Our target is a polymerase beta nucleotidyltransferase domain-containing protein from Bacillota: MVKDKALIKDTINLFVEEVERHYDVETVILFGSWVKGTADEYSDIDLAIVATEFGKNRLKEAQSLSKIAWEVDAAIEAIPYSVDEYNSVDKTCFLYNIIQDGEIVYSKVSQKVR

We start from this 76-residue minibinder: MSPKKKKNKKIALILNIILYLNKKIIRKSYRKVERLAKEIGTPKFTKLAKKILKFLDSLFQKLNKIEEEVDIFEEQ

The two are predicted to dock like this:
Amino acid sequence: MVKDKALIKDTINLFVEEVERHYDVETVILFGSWVKGTADEYSDIDLAIVATEFGKNRLKEAQSLSKIAWEVDAAIEAIPYSVDEYNSVDKTCFLYNIIQDGEIVYSKVSQKVR
Amino acid sequence: MSPKKKKNKKIALILNIILYLNKKIIRKSYRKVERLAKEIGTPKFTKLAKKILKFLDSLFQKLNKIEEEVDIFEEQ
């Protein structure tokens, strides 16, 4: 379903740009209906946001992402994850399924070539 | 941390959960109204939908402000 992801690429890029103004984002993973091939134009854009600053207060971090998402596109549902959670995930975690089934749509390593 | 500050942090957690859940409801309502406006597509409904969307946006912004007040309470 390459066509489906192309429809939301600009929205995702704008959101990541806005999040990067506040946080040092390491990885963003698209998951849910847009990667499963079941998305329509009304489907949420489900994103896992892995950032250096996350992991101290998940609820406040989710609130912060929600504020940014609202100003970019109300379709965005973003979940904050720490770098530690991303690197040490086990099979019982929801994040494990996101990593296995999702698609990396932003990575700091590929963006920060110097 | 003082006993008062620990109590305030626990209260703030409850309040922030309530605020976050209500913001999720507002987002879902906003998305549903957008979908209905597109599917129905009449000028009369579109005008009504715009009023509802503006109201929902104002509610979301008010919840953002209340979150700031909860932050102030938490630090007392």

The site runs along a target helix from Leu59 to Glu71, through Ala74 and Ala75 to a strand carrying Glu77, and across to a loop from Asp40 to Asp44. It mixes charged side chains with the aromatic rings of Trp70 and Tyr42. The binder meets it with two helices, the first spanning the site and the second lying along the target helix.

Every structure and change in binding we discuss comes from computer prediction, with nothing measured at the bench.

## Round 1

We begin with Y30M and E39R, and the predicted binding outlook is strongly negative. The binder's Tyr30 rests against the target's Trp70 and Ala74, while its Glu39 only grazes target Tyr42. Methionine may be a poor substitute for a ring, but the variant cannot be placed reliably, so we cannot inspect either swap. The starting design remains the current lead.

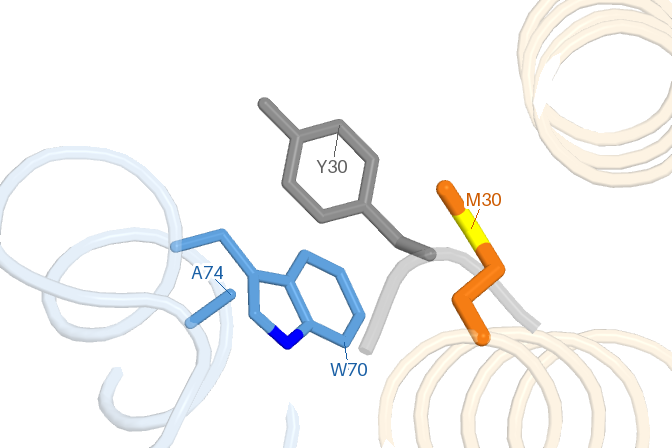
Y30M beside target Trp70 and Ala74, with the old side chain gray, the new one orange and target residues blue. In every panel, a dashed line is a polar contact in that particular model; a bond that most other predictions lack is treated as absent in the text.

## Round 2

The binder bearing L13E, Y20F, R27Y and D71E is predicted to stick far worse than the current lead. Its docking is uncertain, so we look at what it gives up. Binder Arg27 forms salt bridges with the target's Asp44 and Glu77, lies against Trp70 and Ala74, and hydrogen bonds to the Ala74 backbone. Tyrosine cannot supply that positive charge, which makes R27Y one suspect among the four.

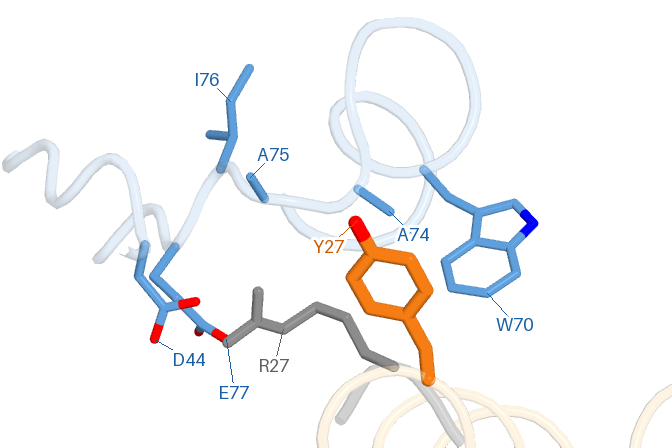
R27Y among target Asp44, Trp70, Ala74 and Glu77.

## Round 3

If we introduce K10T, R31V, E34K and Q61R, we can expect tighter binding. Binder Arg31 had bonded to the target's Asp44 and the backbone of Tyr42 and Ser43. Valine gives that up, but keeps touching Ala74 and Ala75 and adds Tyr42, a patch that plausibly suits a small nonpolar group.

On the second helix, Arg61 turns a hydrogen bond with target Glu71 into a salt bridge. The binder's new Lys34 brushes target Tyr42, and position 10 stays clear of the interface. We cannot divide the credit, and all four swaps go into the current lead.

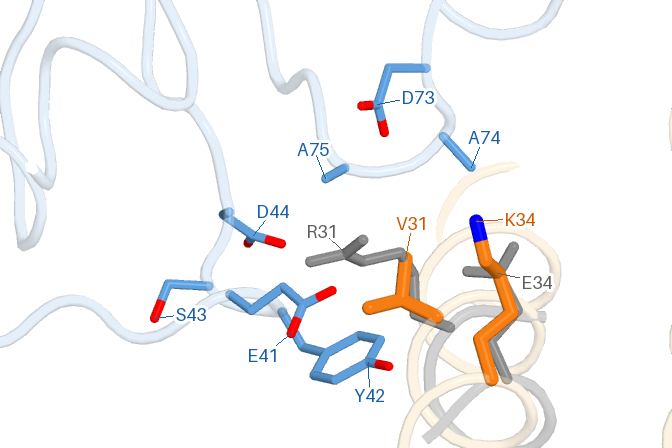
R31V and E34K near target Tyr42, Asp44, Ala74 and Ala75.

## Round 4

Versus the current lead, a variant with K28N, K34R, D57F and E67T is predicted to bind far worse. Binder Arg34 gains a salt bridge to target Asp73, but Asn28 loses the one to Asp44. Binder Phe57 touches target Trp70 without the old hydrogen bond, and Thr67 drops the salt bridge to target Lys67. These losses seem to outweigh the new pairing.

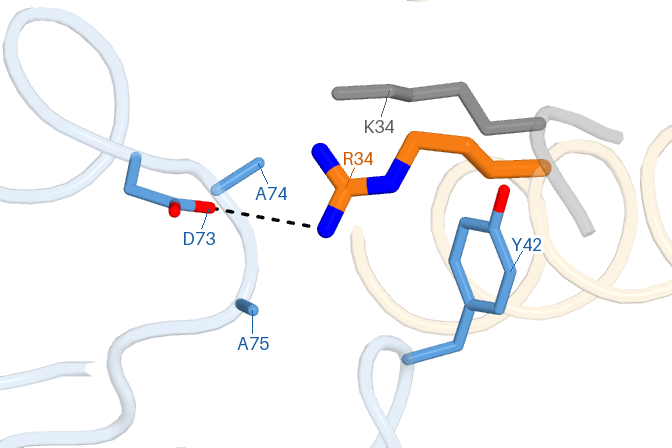
K34R near target Tyr42 and Asp73.

## Round 5

For R27F, K28M, K38M and E74Y, the computed outlook is very poor, and no dependable complex emerges. The first three swaps remove positive charges that paired with the target's Asp44, Glu77 and Glu41, whereas binder Glu74 had no stable contact. Nonpolar side chains probably leave this acidic surface without the partners it needs.

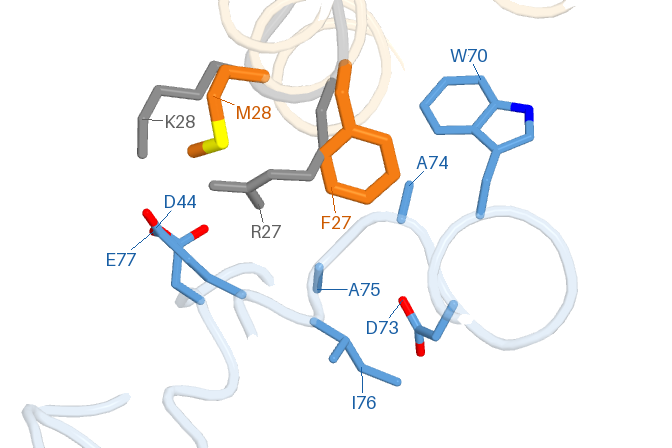
R27F and K28M, laid onto the earlier design's pose, near target Asp44, Trp70 and Glu77.

## Round 6

With K38Y and D57N, the binder is expected to hold on much less well than the current lead. Its Tyr38 still touches target Tyr42 but loses lysine's salt bridge to Glu41. Its Asn57 keeps the hydrogen bond to target Trp70. These modest contact changes do not readily explain so large a drop.

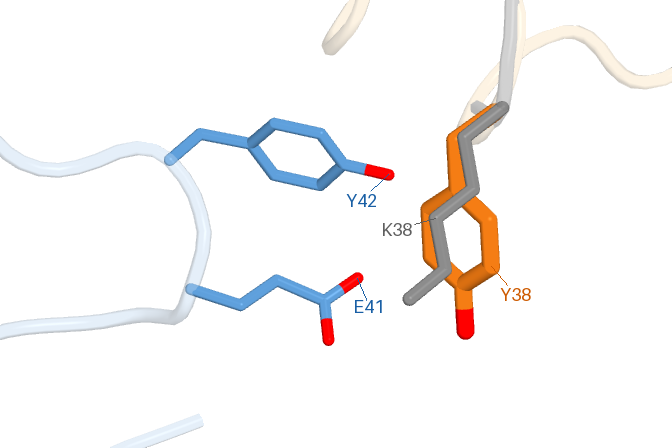
K38Y beside target Glu41 and Tyr42.

## Round 7

If we introduce R27Q, R35N, D57N and E74H, the prediction is much looser binding, with no trustworthy docking. Glutamine at binder position 27 can donate hydrogen bonds, but it lacks arginine's charge and reach toward target Asp44 and Glu77. Polarity alone may not suffice there, though shortening binder Arg35, which lay against target Tyr42, could also matter.

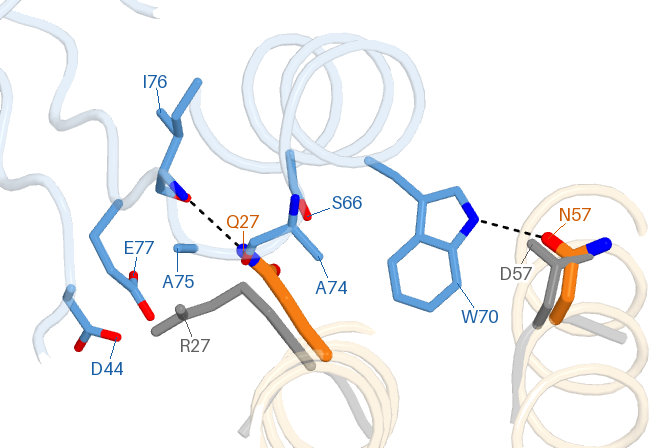
R27Q and D57N near target Asp44, Trp70 and Glu77.

## Round 8

Against the current lead, the design with K38H and N64M is predicted to bind better. Binder His38 stays against target Tyr42 and gives up the salt bridge to Glu41, so that bridge looks dispensable. Binder Met64 touches target Lys67, as asparagine did, and may better suit lysine's hydrocarbon stem.

Elsewhere, hydrogen bonds appear from binder Lys23 to target Ser66 and from binder Arg35 to the target's Tyr42 backbone, while binder Tyr20 leaves target Ala62. Neither swap is tested alone, and both join the current lead.

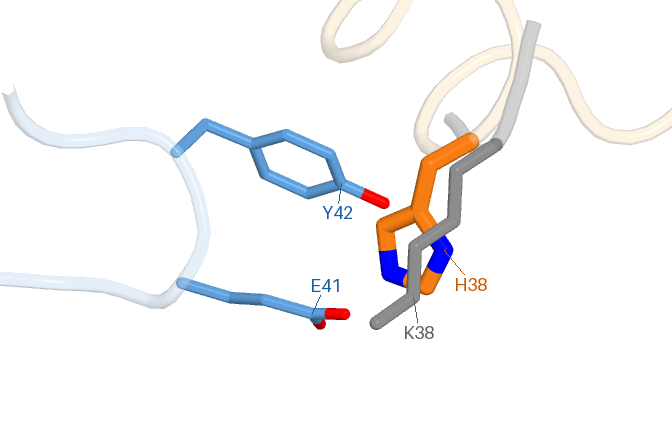
K38H next to target Glu41 and Tyr42.

## Round 9

Now take Y30F, R61A, E67I and D71R, whose predicted binding outlook is sharply negative. No convincing complex forms. Binder Ala61 cannot pair with target Glu71, and binder Arg71 would put a positive charge where aspartate paired with target Lys60. Spoiled charge matching is a reasonable explanation, although the lost hydroxyl at binder position 30 may contribute.

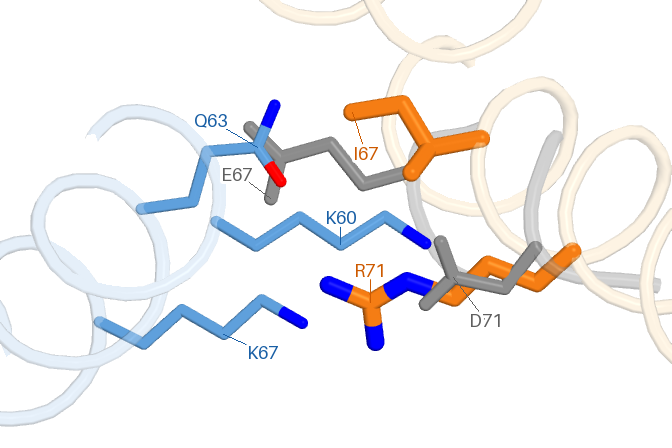
D71R and E67I, laid onto the earlier design's pose, near target Lys60, Gln63 and Lys67.

## Round 10

The binder carrying Y20L, Y30K, K34Q and R61Y is modelled as sticking far worse than the current lead. Its Leu20 hardly reaches target Leu59, and its Gln34 loses touch with target Tyr42. Binder Lys30 still meets target Trp70 and Ala74, but without a ring. Binder Tyr61 adds contact with target Trp70 while reducing the Glu71 salt bridge to a hydrogen bond. Thinner packing along the first helix may be part of the cost.

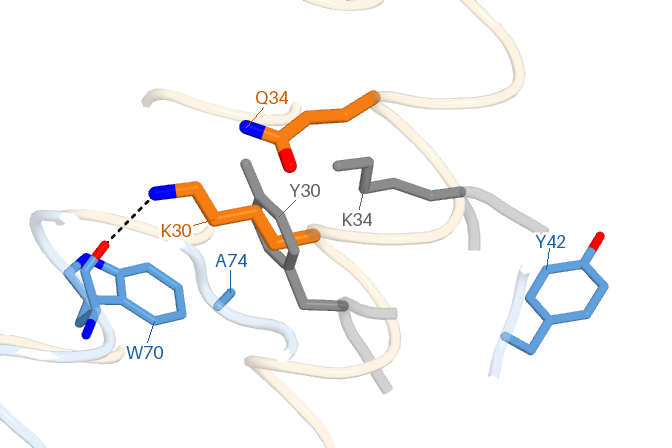
Y30K and K34Q near target Tyr42, Trp70 and Ala74.

## Round 11

Introduce D57N and E74A, and we should expect looser binding. Binder Glu74, which in the current lead forms a salt bridge with target Lys60, loses that link as alanine. Binder Asn57 again keeps its hydrogen bond to target Trp70, though a neutral amide is generally a weaker acceptor than a carboxylate. Either lost charge could be responsible.

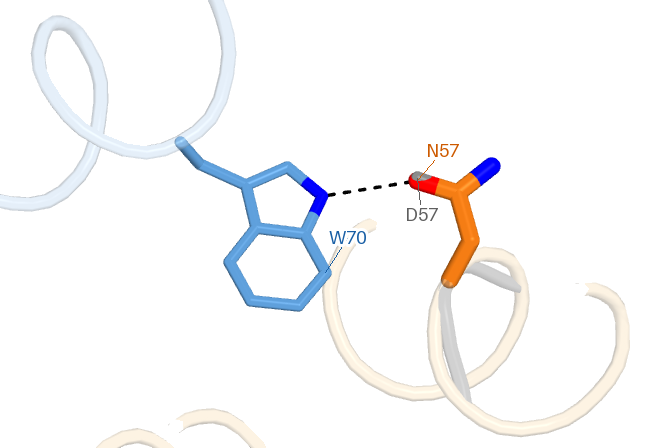
D57N beside target Trp70.

## Round 12

Versus the current lead, R27F with D57H is predicted to bind far worse, and the binder's placement is unresolved. Both original side chains contact target Trp70. Rings might look like natural partners for tryptophan, but they remove the binder's charge facing target Asp44 and Glu77 and its carboxylate at position 57. Aromatic character apparently does not compensate.

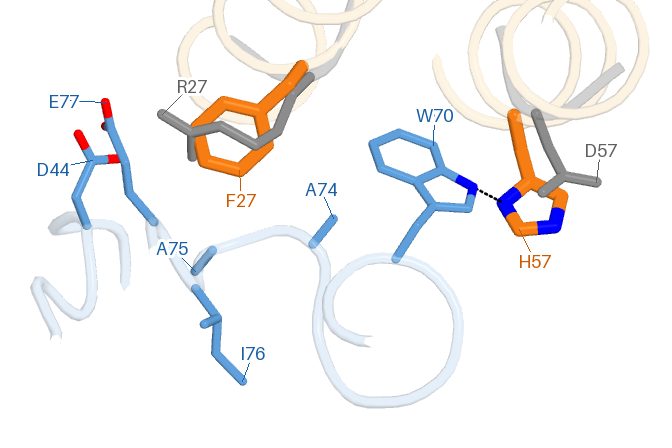
R27F and D57H around target Trp70, with Asp44 and Glu77.

## Round 13

For N16Q and D57A, the modelled outlook is heavily negative. Binder Gln16 still lies against target Leu59 and Gln63, but its hydrogen bond to Gln63 now involves backbone. Binder Ala57 cannot hydrogen bond to target Trp70 and scarcely reaches it. The unchanged binder Arg27 also loses its bonds to target Asp44 and the Ala74 backbone, suggesting that the disturbance spreads.

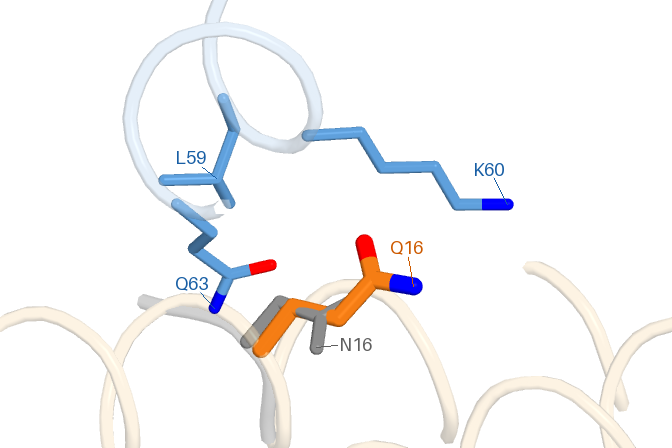
N16Q near target Leu59, Lys60 and Gln63.

## Round 14

The binder bearing M64E and E67K is expected to stick less well than the current lead. Its Glu64 touches target Lys67 without forming the salt bridge we might anticipate. Position 67 of the binder still meets target Gln63, but now brings a positive charge toward a lysine-bearing helix, which may be unfavorable. Binder Lys23 also loses its hydrogen bond to target Ser66.

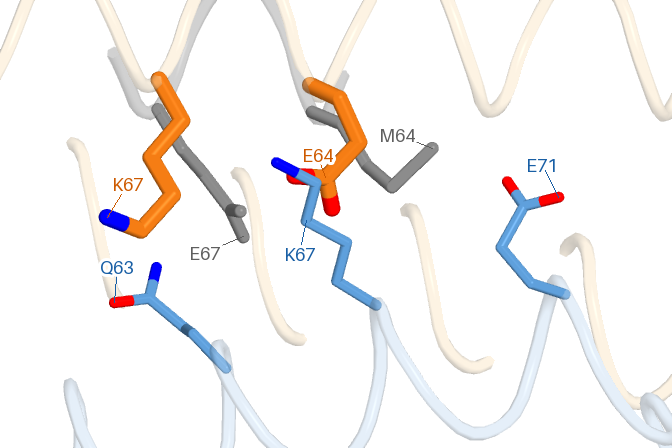
M64E and E67K near target Gln63, Lys67 and Glu71.

## Round 15

If we make V31Y and K34V, the prediction shows much weaker binding. Binder Tyr31 keeps valine's contacts with target Tyr42, Ala74 and Ala75 and adds a hydrogen bond to Asp73. Binder Val34 still touches target Tyr42, but binder Arg35 loses its bond to that residue's backbone. Perhaps the larger ring crowds the loop, although the contacts alone do not account for the size of the loss.

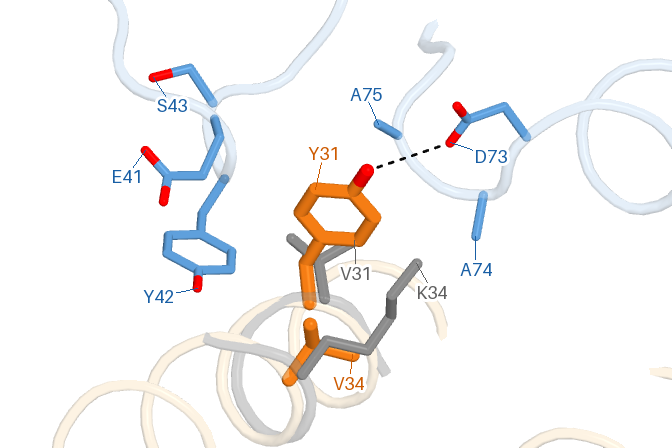
V31Y and K34V near target Tyr42, Asp73, Ala74 and Ala75.

## Round 16

Compared with the current lead, L13M with M64F is computed to bind worse. Binder Met13 only skims target Leu59, just as leucine did. Binder Phe64 keeps target Lys67 and also reaches Trp70, yet binder Arg35 again loses its hydrogen bond to the target's Tyr42 backbone. The rigid ring may fit less easily than flexible methionine.

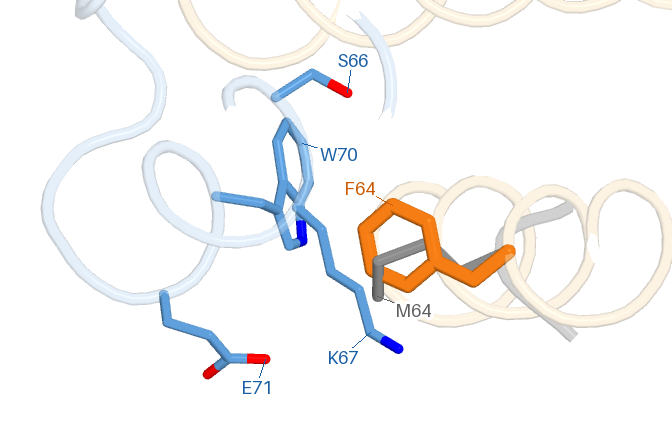
M64F beside target Lys67 and Trp70.

## Round 17

With L13M and R27L, the predicted outlook is strongly negative, and the binder finds no reliable position. We have just seen L13M in a variant that still docks and loses less, so suspicion falls on R27L. Leucine offers a nonpolar surface, but cannot reproduce arginine's bonds to target Asp44, Glu77 and the Ala74 backbone.

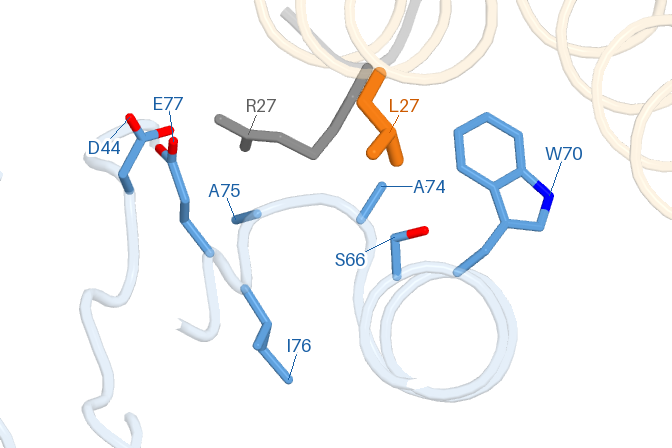
R27L among target Asp44, Trp70, Ala74 and Glu77.

## Round 18

The binder with R35N and M64Y is predicted to stick far worse than the current lead. Its Asn35 loses arginine's salt bridge to target Asp40 and hydrogen bonds to the backbone of Glu41 instead of Tyr42. Binder Lys34 and His38 both leave target Tyr42, and binder Glu39 comes close to the like-charged target Glu41. Binder Tyr64 adds a hydrogen bond to the target's Lys67 backbone, apparently too little to offset the disruption at the loop.

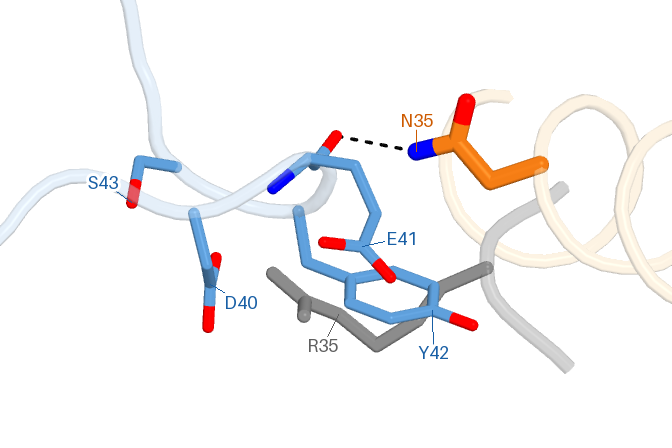
R35N beside target Asp40, Glu41 and Tyr42.

## What this target wants

The best design by prediction comes from round 8 and carries K10T, R31V, E34K, K38H, Q61R and N64M: MSPKKKKNKTIALILNIILYLNKKIIRKSYVKVKRLAHEIGTPKFTKLAKKILKFLDSLFRKLMKIEEEVDIFEEQ

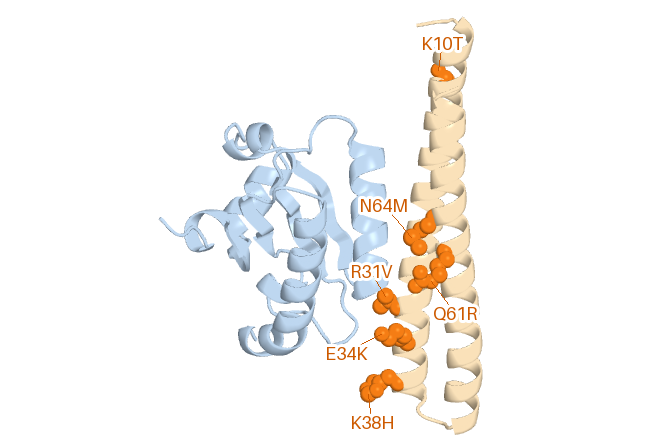
The final complex, with the target pale blue, the binder pale orange and side chains that differ from the start as orange spheres.

Most swaps came in groups, so our lessons are inferences. Above all, the predictions favor arginine at binder position 27, whose long stem lies against target Trp70 and Ala74 while its charge reaches Asp44 and Glu77. Every variant replacing it fails to dock reliably. The binder's Lys24, Lys28 and Arg35 add positive partners for target Glu77, Asp44 and Asp40, respectively.

Around target Trp70, the predictions favor the binder's aromatic Tyr30 and Phe60, with Asp57 accepting a hydrogen bond. Around target Tyr42, they favor compact Val31 alongside Lys34 and His38. Near target Leu59 and Gln63, the binder keeps Asn16 and Tyr20. On the second helix, the favored pattern is Arg61 facing target Glu71, flexible Met64 against target Lys67, Glu67 beside target Gln63, and acidic Asp71 and Glu74 facing target Lys60.

The predictions argue against neutralizing binder positions 27, 35 or 57, reversing the second helix's acidic charges, or putting bulky rings at 31 and 64, even when those rings add contacts.